The target is molybdenum cofactor guanylyltransferase from Pannonibacter, possibly a single domain of it. The site combines an exposed strand with a neighboring helix, and the binder is an antibody Fv, numbered sequentially along each chain.

Target sequence: MIIGFIIAGGAGSRMKIGHKPSIPLTELPLISHVAARLQKQVETVIIINNDPGYLPETLKLPVARDFQPGRGGPLIGIITAMLYARENHPECNHLVSIPCDGPFFPETLVERLTAASAPGTPVIAVSDGRRHPLFACWPVSLLPRLQDWVAAGNARVGQFLSECGAAEVDFPLDGDGTDPFFNINTPEDLAEAQRILAARKGAGLRYT

Starting design: VH: QITLKESGPTLVKPTQTLTLTCTVSGFSLSSYQFHWIRQPPGKALEWLGVIESKGIELYNAAFMSRLTITKDNSKNQVVLTMNNMDPVDTATYYCARTKRKKHYFDYWGQGTLVTVSS VL: DIQMTQSPSSLSASVGDRVTITCKASQDIKNKLAWYQQKPGKAPKLLIYDASSRFTGVPDRFSGSGYGTDFTFTISSLQPEDIATYFCQQAIVILVTFGQGTKLEIK

Modelled complex:
């Protein structure tokens, strides 16, 4: 059993329209695109979110509050998901993380990350020579080590992954040259994502 | 004897905040999850959220913007706070428990009817 | 979410009758189904968990079966005290969902 979780934190600081998960990518919010795409790859999806006013009503998924609200950052969200898995799904040995701002991730993401997994070793996505540490497969067995890492005052996901010797899985660019791990962080990124979707819709069946 | 008992107001005006308390006894809180579930008149039960034994809070996304679930182990209490009440929130509100790793409710409170009207 | 469709919505039967209620899930929930009894003005009571396991103290006349999407709840010999609403619940994910219930009356 694989649990997927969506890290849905932070405000859209450079986008005047407010909060990133609810920002309309199409007529649908950004998080609805990400959730629908992840739900095709896993049986169970959880959203990690500390800002309760920003999720669409139509999103029929459980939402977990961060383990230590107010600290923020993706490591706290990952700990929260691991604690959930231990409490609710003892058969789950691995979690797959997705940030809410990456709507184009591969349909093979979960399959390929989990196929590369080993006990105690996280797996991260790579494309075009760049690491994408929030698109990752996490052994639940890392929970005590991750808790100790955060308790020692460390906050950087990349440092933790280096300490664990994380494995890497390389993903090709999409047929239109798009990086499948393209993130939406700015109004310019949103406009680019909308152009990509419009071009794919006009071209027909390449995008699913 | 295992008991859960909901207490709080039975009448609330629109826009006001509802606070319900579930007082539990007869078992250790550390092994159980505490849920809030409501039933609108003539409709199916709706799951609102849970506070788990280790303090993780999960909510139904449809309600999360208005809900907070907290617990006080020293008082054996689980508290639901629901903001901005509307007449469609009229329902019987239940607290219920699950064991860790289970999603079925072995014990329920008797429930309290909360009416939201002007 | 996982939708639970329960049938029938109401049922009248005589003491001693065999009663059957069905519950259908919108997707595979394996054996993770529970059945509850709720008498008027009372808290719900757990009867069956994991599709077929009776909860502690539940009489043998109550039984359940099924796997995947189709589930059945049976009272083998209806008793006067069985007047209640019965409802199913999927227990496979933390965001649980419920059937709308079957109101059982005795003639």
């Amino acid at each position: 059993m694989i649990i997927g979780f969506i890290i849905a934190g932070g405000a859209g600081s450079r986008m005047k329209i407010g909060h990133k998960p609810s920002i309309p990518l199409t007529e649908l919010p950004l998080i609805s695109h990400v959730a629908a795409r992840l739900q095709k790859q896993v049986e169970t999806v959880i959203i990690i979110n500390n800002d309760p006013g920003y999720l669409p009503e139509t999103l029929k998924l459980p939402v977990a509050r961060d383990f230590q609200p107010g600290r923020g950052g993706p490591l706290i969200g990952i700990i929260t998901a691991m604690l959930y898995a231990r409490e609710n799904h003892p058969e789950c040995n691995h979690l797959v993380s997705i940030p809410c701002d990456g709507p184009f991730f591969p349909e093979t993401l979960v399959e390929r990350l989990t196929a590369a997994s080993a006990p105690g070793t996280p797996v991260i996505a790579v494309s075009d020579g760049r690491r994408h540490p929030l698109f990752a497969c996490w052994p639940v067995s890392l929970l005590p080590r991750l808790q100790d890492w955060v308790a020692a005052g460390n906050a950087r996901v990349g440092q933790f992954l280096s300490e664990c010797g994380a494995a890497e899985v390389d993903f090709p660019l999409d047929g239109d040259g798009t990086d499948p791990f393209f993130n939406i962080n700015t109004p310019e990124d949103l406009a680019e994502a909308q152009r990509i979707l419009a071009a794919r819709k006009g071209a027909g069946l390449r995008y699913t | 004897q295992i008991t859960l008992k909901e207490s709080g107001p039975t009448l609330v005006k629109p826009t006001q905040t509802l606070t319900l308390t579930c007082t539990v006894s007869g078992f250790s809180l550390s092994s159980y999850q505490f849920h809030w579930i409501r039933q609108p008149p003539g409709k199916a039960l709706e799951w609102l959220g849970v506070i788990e034994s280790k303090g993780i809070e999960l909510y139904n996304a449809a309600f999360m913007s208005r809900l907070t679930i907290t617990k006080d182990n020293s008082k054996n209490q689980v508290v639901l706070t629901m903001n901005n009440m509307d007449p469609v929130d009229t329902a019987t509100y239940y607290c219920a428990r699950t064991k860790r790793k289970k999603h079925y409710f072995d014990y329920w409170g008797q429930g309290t009817l909360v009416t939201v009207s002007s | 979410d996982i939708q639970m469709t329960q049938s029938p919505s109401s049922l009248s039967a005589s003491v001693g009758d065999r009663v059957t209620i069905t519950c259908k899930a919108s997707q595979d929930i394996k054996n993770k189904l529970a059945w509850y009894q709720q008498k008027p003005g009372k808290a719900p009571k757990l009867l069956i968990y994991d599709a077929s396991s009776r909860f502690t103290g539940v009489p043998d006349r109550f039984s359940g079966s099924g796997y995947g999407t189709d589930f059945t709840f049976t009272i083998s010999s209806l008793q006067p005290e069985d007047i209640a609403t019965y409802f199913c619940q999927q227990a496979i994910v933390i965001l649980v969902t419920f059937g709308q219930g079957t109101k059982l009356e005795i003639k």

Every structure and binding effect described here is computed, not measured.

At the start, heavy-chain E57, Y59 and A61 form backbone hydrogen bonds along the target strand, with R65, V63 and L61 respectively. Heavy-chain L58 and light-chain I94 and L95 cover a hydrophobic patch around target P62, A64 and Y84. All three heavy-chain CDR loops meet target E87 near the end of the helix.

## Trial 1: Both CDR3 loops

Following heavy-chain H103→D + light-chain I94→V, the complex is predicted to be far less stable than with the starting design. H103 only grazes target N88 and H89, while I94 rests against target P62 and Y84. The variant has no reliable pose, so the contacts cannot say whether the new charge or the smaller side chain is responsible. Neither mutation is kept.

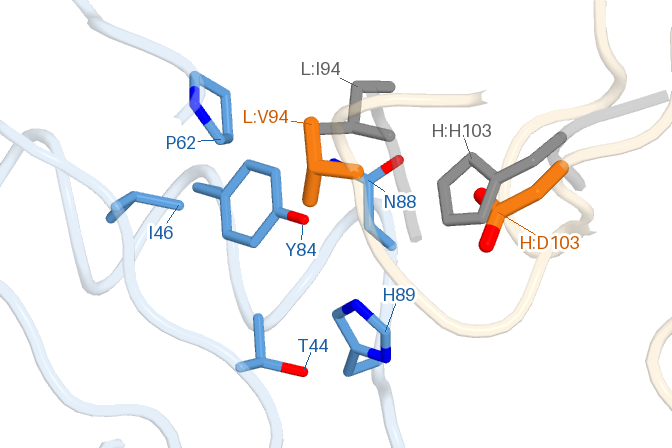
Heavy-chain H103→D + light-chain I94→V, with old side chains gray, new ones orange, and target residues, including P62, Y84, N88 and H89, blue. Here and below, any dashes link polar atoms that lie close in one sampled model; the text goes by what most predictions agree on, which may be fewer bonds.

## Trial 2: Two aliphatic residues in CDR-H2

Heavy-chain I56→Q + L58→V is modelled as an affinity-enhancing change over the start. Position 56 trades contact with target L83 for packing against Y84 and a hydrogen bond to the T80 backbone. V58 retains leucine's contacts with target A64 and Y84 and adds P62, suggesting that a compact, branched side chain suits this patch. Neither mutation can be credited alone, and both enter the best design so far.

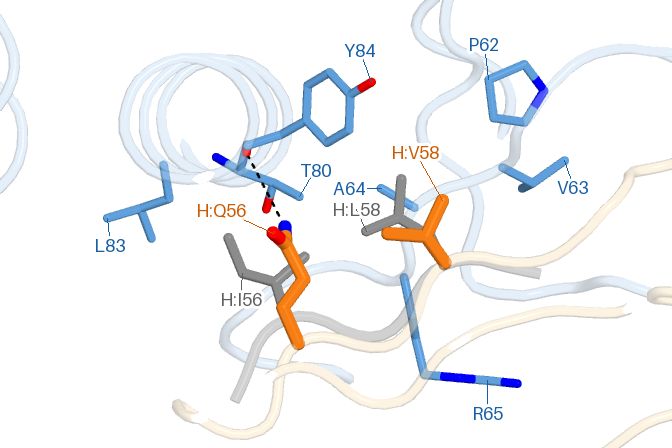
Heavy-chain I56→Q + L58→V beside target P62, A64, T80, L83 and Y84.

## Trial 3: Glycines in CDR-H2

Heavy-chain S53→G + K54→G seems to hurt predicted binding greatly. In the best design so far, both residues only brush target E87, yet the variant cannot be placed with confidence. Adjacent glycines may loosen the loop that presents residues 56 to 59 to the target. The pair is dropped.

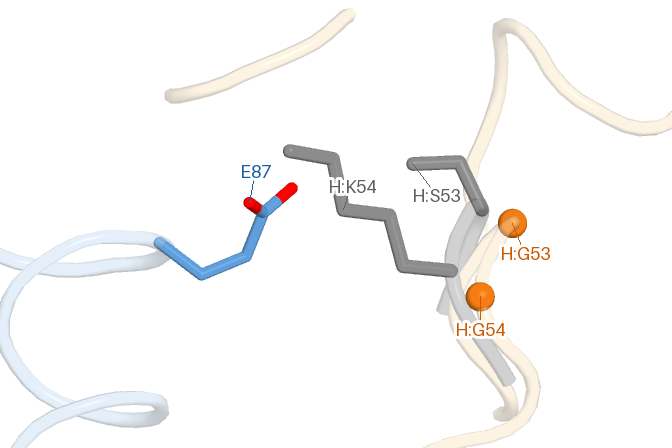
Heavy-chain S53→G + K54→G near target E87, with the variant laid onto the earlier pose.

## Trial 4: CDR-H1 and CDR-H3

With heavy-chain Q33→N + K101→G, predicted binding is sharply up against the best design so far. Q33 by now hardly reaches target E87, whereas the shorter N33 hydrogen-bonds to it. G101 gives up lysine's contact with target P90 but keeps the backbone hydrogen bond to E87, which needs no side chain.

Nearby, heavy-chain R100 exchanges its salt bridge with target E87 for a hydrogen bond to the R86 backbone, and heavy-chain H103 loses a hydrogen bond to target N88. The loops may settle better around the helix end, though each mutation's share is unknown. Both are carried forward.

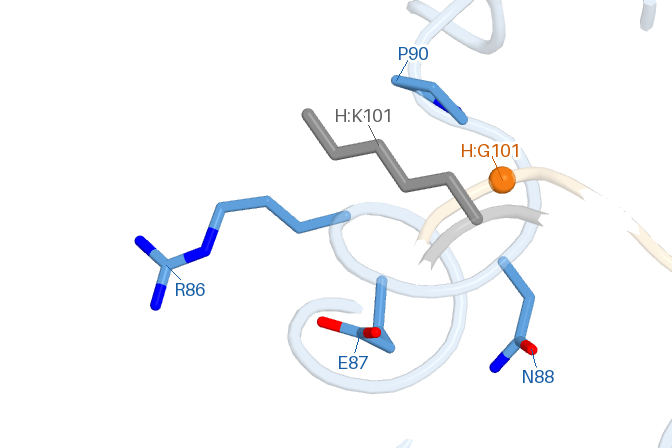
Heavy-chain K101→G beside target R86, E87, N88 and P90.

## Trial 5: CDR-H2 and CDR-L3 at the rim

Following heavy-chain S53→Y + light-chain I92→L, the modelled complex is far less stable than with the best design so far. S53 makes marginal contact with target E87, as I92 does with target H89. Tyrosine could crowd the helix, but with two mutations and no dependable pose, that is conjecture. Both are discarded.

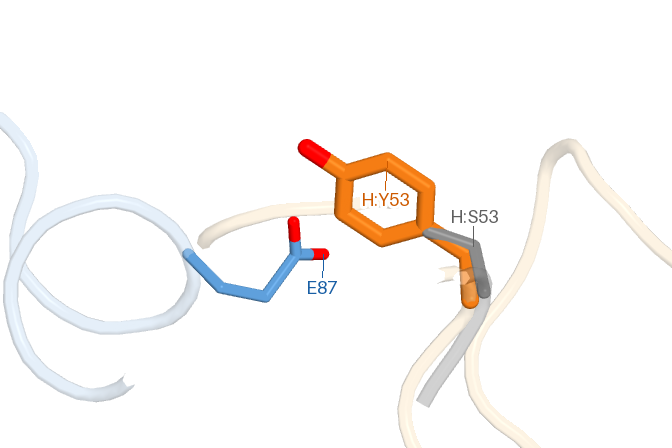
Heavy-chain S53→Y near target E87, with the variant laid onto the earlier pose.

## Trial 6: Histidine in CDR-H1

Relative to the best design so far, heavy-chain N33→H is predicted to be a strongly affinity-reducing change. Asparagine hydrogen-bonds to target E87, while the histidine variant finds no convincing pose. Histidine can also donate hydrogen bonds, so the likely difficulty is its ring's size or geometry. N33 stays.

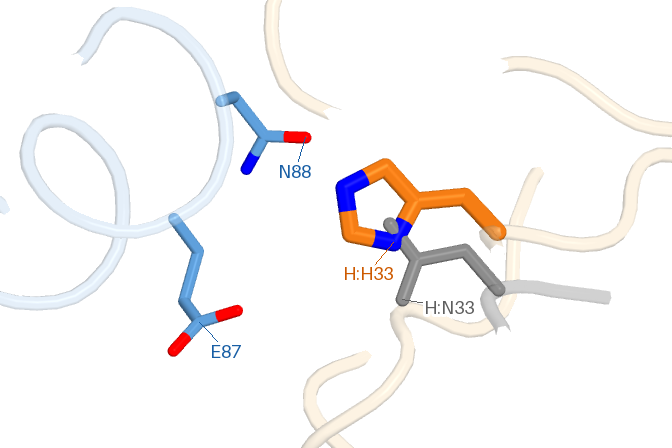
Heavy-chain N33→H beside target E87 and N88.

## Trial 7: Heavy-chain position 53

Heavy-chain S53→L seems to hurt predicted binding compared with the best design so far. Leucine presses against target E87, which serine only skims, and heavy-chain N33 gains packing there too. More contact need not help: a nonpolar group may shield a carboxylate from water without replacing its hydrogen bonds. Serine is retained.

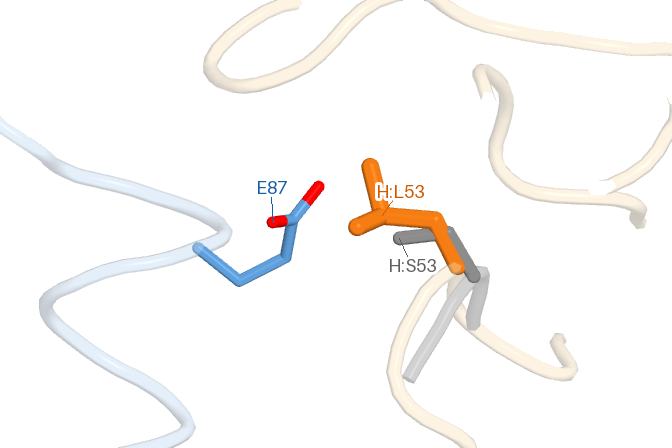
Heavy-chain S53→L beside target E87.

## Trial 8: CDR-H2 and CDR-H3

With heavy-chain V58→Y + H103→D, computed binding is far below the best design so far. V58 sits against target P62, A64 and Y84, and H103 now touches target N88 and hydrogen-bonds to its backbone. No trustworthy pose emerges for the variant. Tyrosine may overfill the patch, or aspartate may be unwelcome near target E87. Neither is kept.

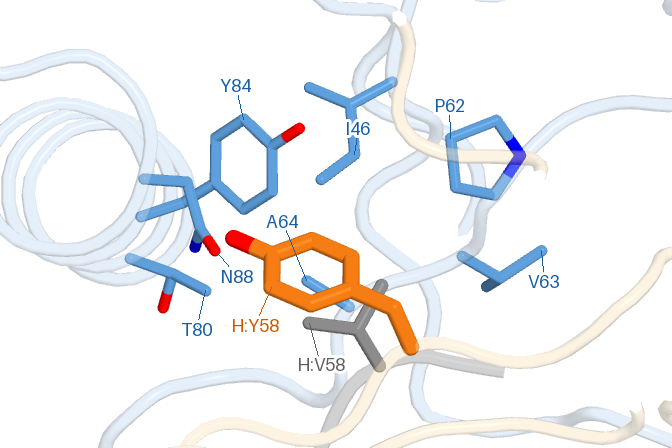
Heavy-chain V58→Y among target P62, A64 and Y84, with the variant laid onto the earlier pose.

## Trial 9: A valine on each chain

Following heavy-chain V58→Y + light-chain V93→Q, the complex is expected to be far less stable than with the best design so far. V93, in CDR-L3, scarcely meets target T44 and E43, whereas V58 is central to the hydrophobic patch. The pose is again uncertain. Suspicion falls on the bulky tyrosine, although neither trial isolates it, and both valines stay.

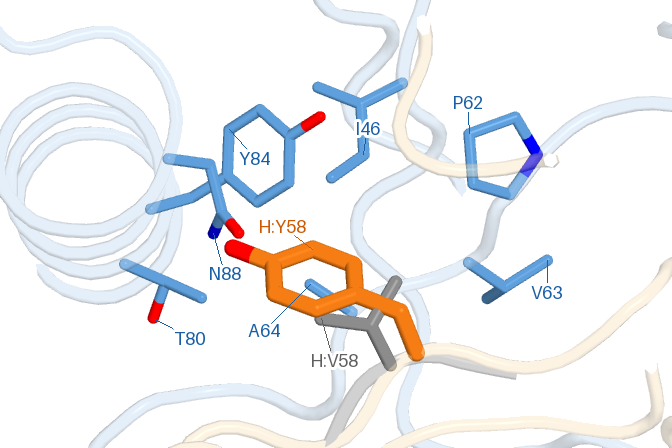
Heavy-chain V58→Y near target I46, P62, A64 and Y84, with this variant laid onto the earlier pose.

## Trial 10: Polarity in the CDR3 loops

Against the best design so far, heavy-chain H103→L + light-chain I94→T is computed to be an affinity-reducing change. L103 loses histidine's hydrogen bond to the target N88 backbone and most of its contact there. T94 gains a hydrogen bond to target Y84 and still leans on it, but leaves P62.

Heavy-chain S53 and R100 regain a hydrogen bond and a salt bridge, respectively, to target E87, while R100 releases the target R86 backbone. The gains apparently do not repay the losses, and the pair is dropped.

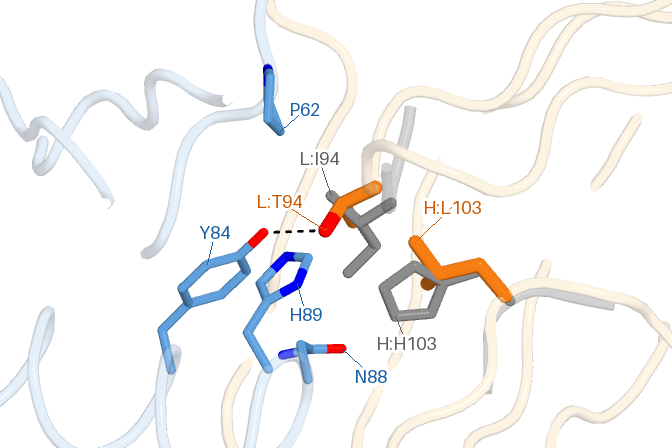
Heavy-chain H103→L + light-chain I94→T beside target P62, Y84, N88 and H89.

## Trial 11: Threonine and proline in CDR-H3

Heavy-chain R100→T + G101→P seems to hurt predicted binding severely. In the best design so far, R100 and G101 hydrogen-bond to the backbone of target R86 and E87. The variant docks differently, with T100 against target V126, G129 and R131, and P101 against target D170. Proline restricts the loop and lacks a backbone NH, which may undo the original grip, as may losing arginine. Neither mutation is kept.

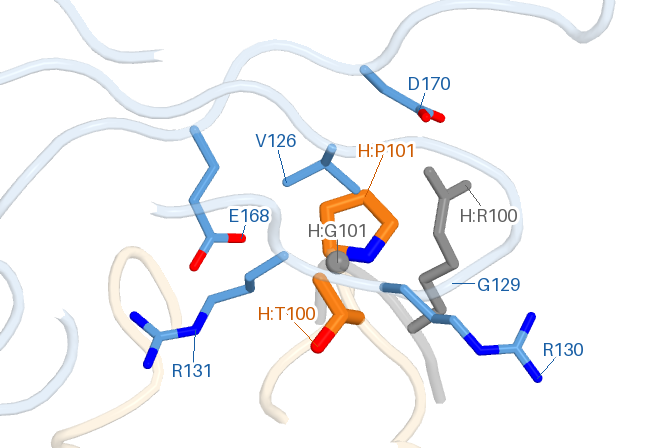
Heavy-chain R100→T + G101→P near target V126, G129, R131 and D170, with the old binder laid onto the new pose.

## Trial 12: Leucine and lysine in CDR-H3

With heavy-chain R100→L + G101→K, predicted binding is steeply down from the best design so far. The hold on target R86 and E87 gives way to an unresolved pose. Earlier designs dock with K101, so losing arginine's long, positive side chain beside target E87 is a plausible cause, though lysine may contribute. R100 and G101 remain.

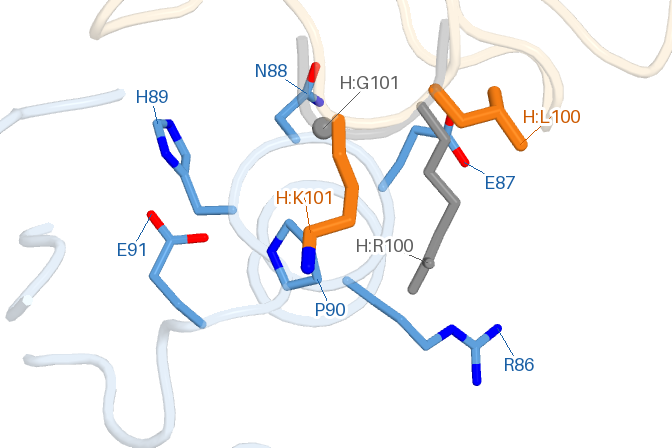
Heavy-chain R100→L + G101→K near target R86, E87 and P90, with the variant laid onto the earlier pose.

## Trial 13: Along the target strand

Following heavy-chain E57→R + light-chain L95→I, the predicted complex is far less stable than with the best design so far. E57 forms a salt bridge with target R65 alongside their backbone pairing, and L95 lies against target K60, L61 and P62. The variant has no reliable placement. Facing arginines would probably repel, and isoleucine's different branching could also disturb packing. Both mutations are set aside.

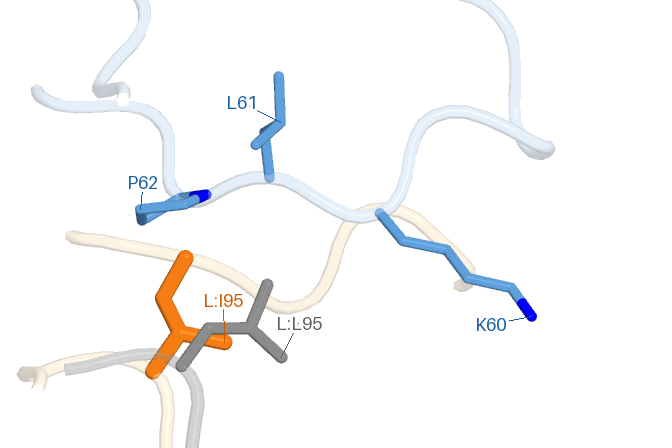
Light-chain L95→I beside target K60, L61 and P62, with the variant laid onto the earlier pose.

## Trial 14: Heavy-chain position 56

Heavy-chain Q56→L is predicted to be an affinity-enhancing change over the best design so far. Leucine gives up glutamine's hydrogen bonds to the backbone of target T80 and Y84 but stays against Y84. Heavy-chain N33 gains packing with target E87, and heavy-chain H103 gains a hydrogen bond to target N88. A nonpolar side chain may be cheaper to bury beside the tyrosine than an amide. L56 is carried forward.

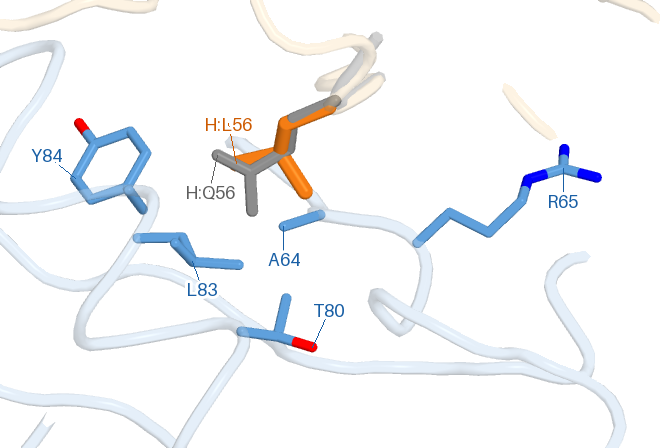
Heavy-chain Q56→L beside target T80, L83 and Y84.

## Trial 15: Heavy-chain position 52

Heavy-chain E52→T seems to hurt modelled binding greatly relative to the best design so far. This CDR-H2 glutamate touches target E87 and hydrogen-bonds to N88, whereas the shorter threonine both touches and bonds to E87. Heavy-chain K54 gains contact with target E87, but heavy-chain N33 loses its bond and packing there, and heavy-chain H103 loses its bond to target N88. Glutamate appears to support a wider polar network, and it stays.

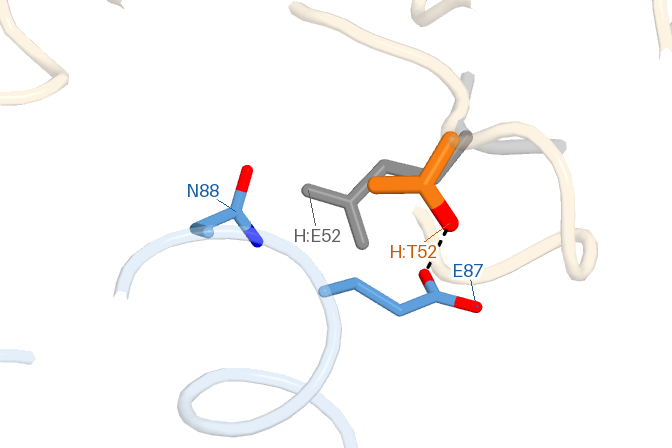
Heavy-chain E52→T beside target E87 and N88.

## The best design overall

The trial 14 design is predicted to bind far better than the start, with a confidently modelled interface. It carries heavy-chain Q33→N + I56→L + L58→V + K101→G and an unchanged light chain.

Final design: VH: QITLKESGPTLVKPTQTLTLTCTVSGFSLSSYNFHWIRQPPGKALEWLGVIESKGLEVYNAAFMSRLTITKDNSKNQVVLTMNNMDPVDTATYYCARTKRGKHYFDYWGQGTLVTVSS VL: DIQMTQSPSSLSASVGDRVTITCKASQDIKNKLAWYQQKPGKAPKLLIYDASSRFTGVPDRFSGSGYGTDFTFTISSLQPEDIATYFCQQAIVILVTFGQGTKLEIK

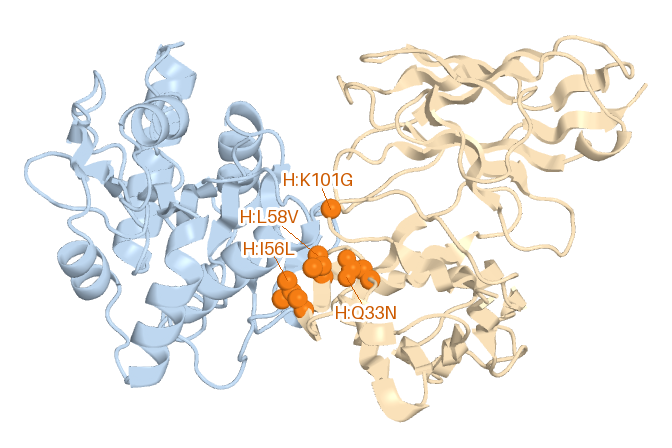
The final complex, with the target pale blue, the binder pale orange and side chains that differ from the start as orange spheres.

## What this target wants

Along the target strand, the predictions favor backbone pairing through heavy-chain 57, 59 and 61, with an acidic residue at 57 facing target R65. Over target P62, A64 and Y84, they favor aliphatic side chains of moderate size: heavy-chain L56 and V58, and light-chain I94 and L95.

Around target R86 to N88, they favor precisely placed polar groups from the heavy chain: a short amide at 33, glutamate at 52, a small serine at 53, arginine at 100 and histidine at 103, with glycine at 101 bonding through its backbone.

Single mutations argue against histidine at heavy-chain 33, threonine at 52 and leucine at 53. With less certainty, because the mutations come in pairs, the predictions also disfavor glycines at heavy-chain 53 and 54, a positive charge at 57, tyrosine at 58, proline at 101, replacing R100 or H103, and shrinking light-chain I94.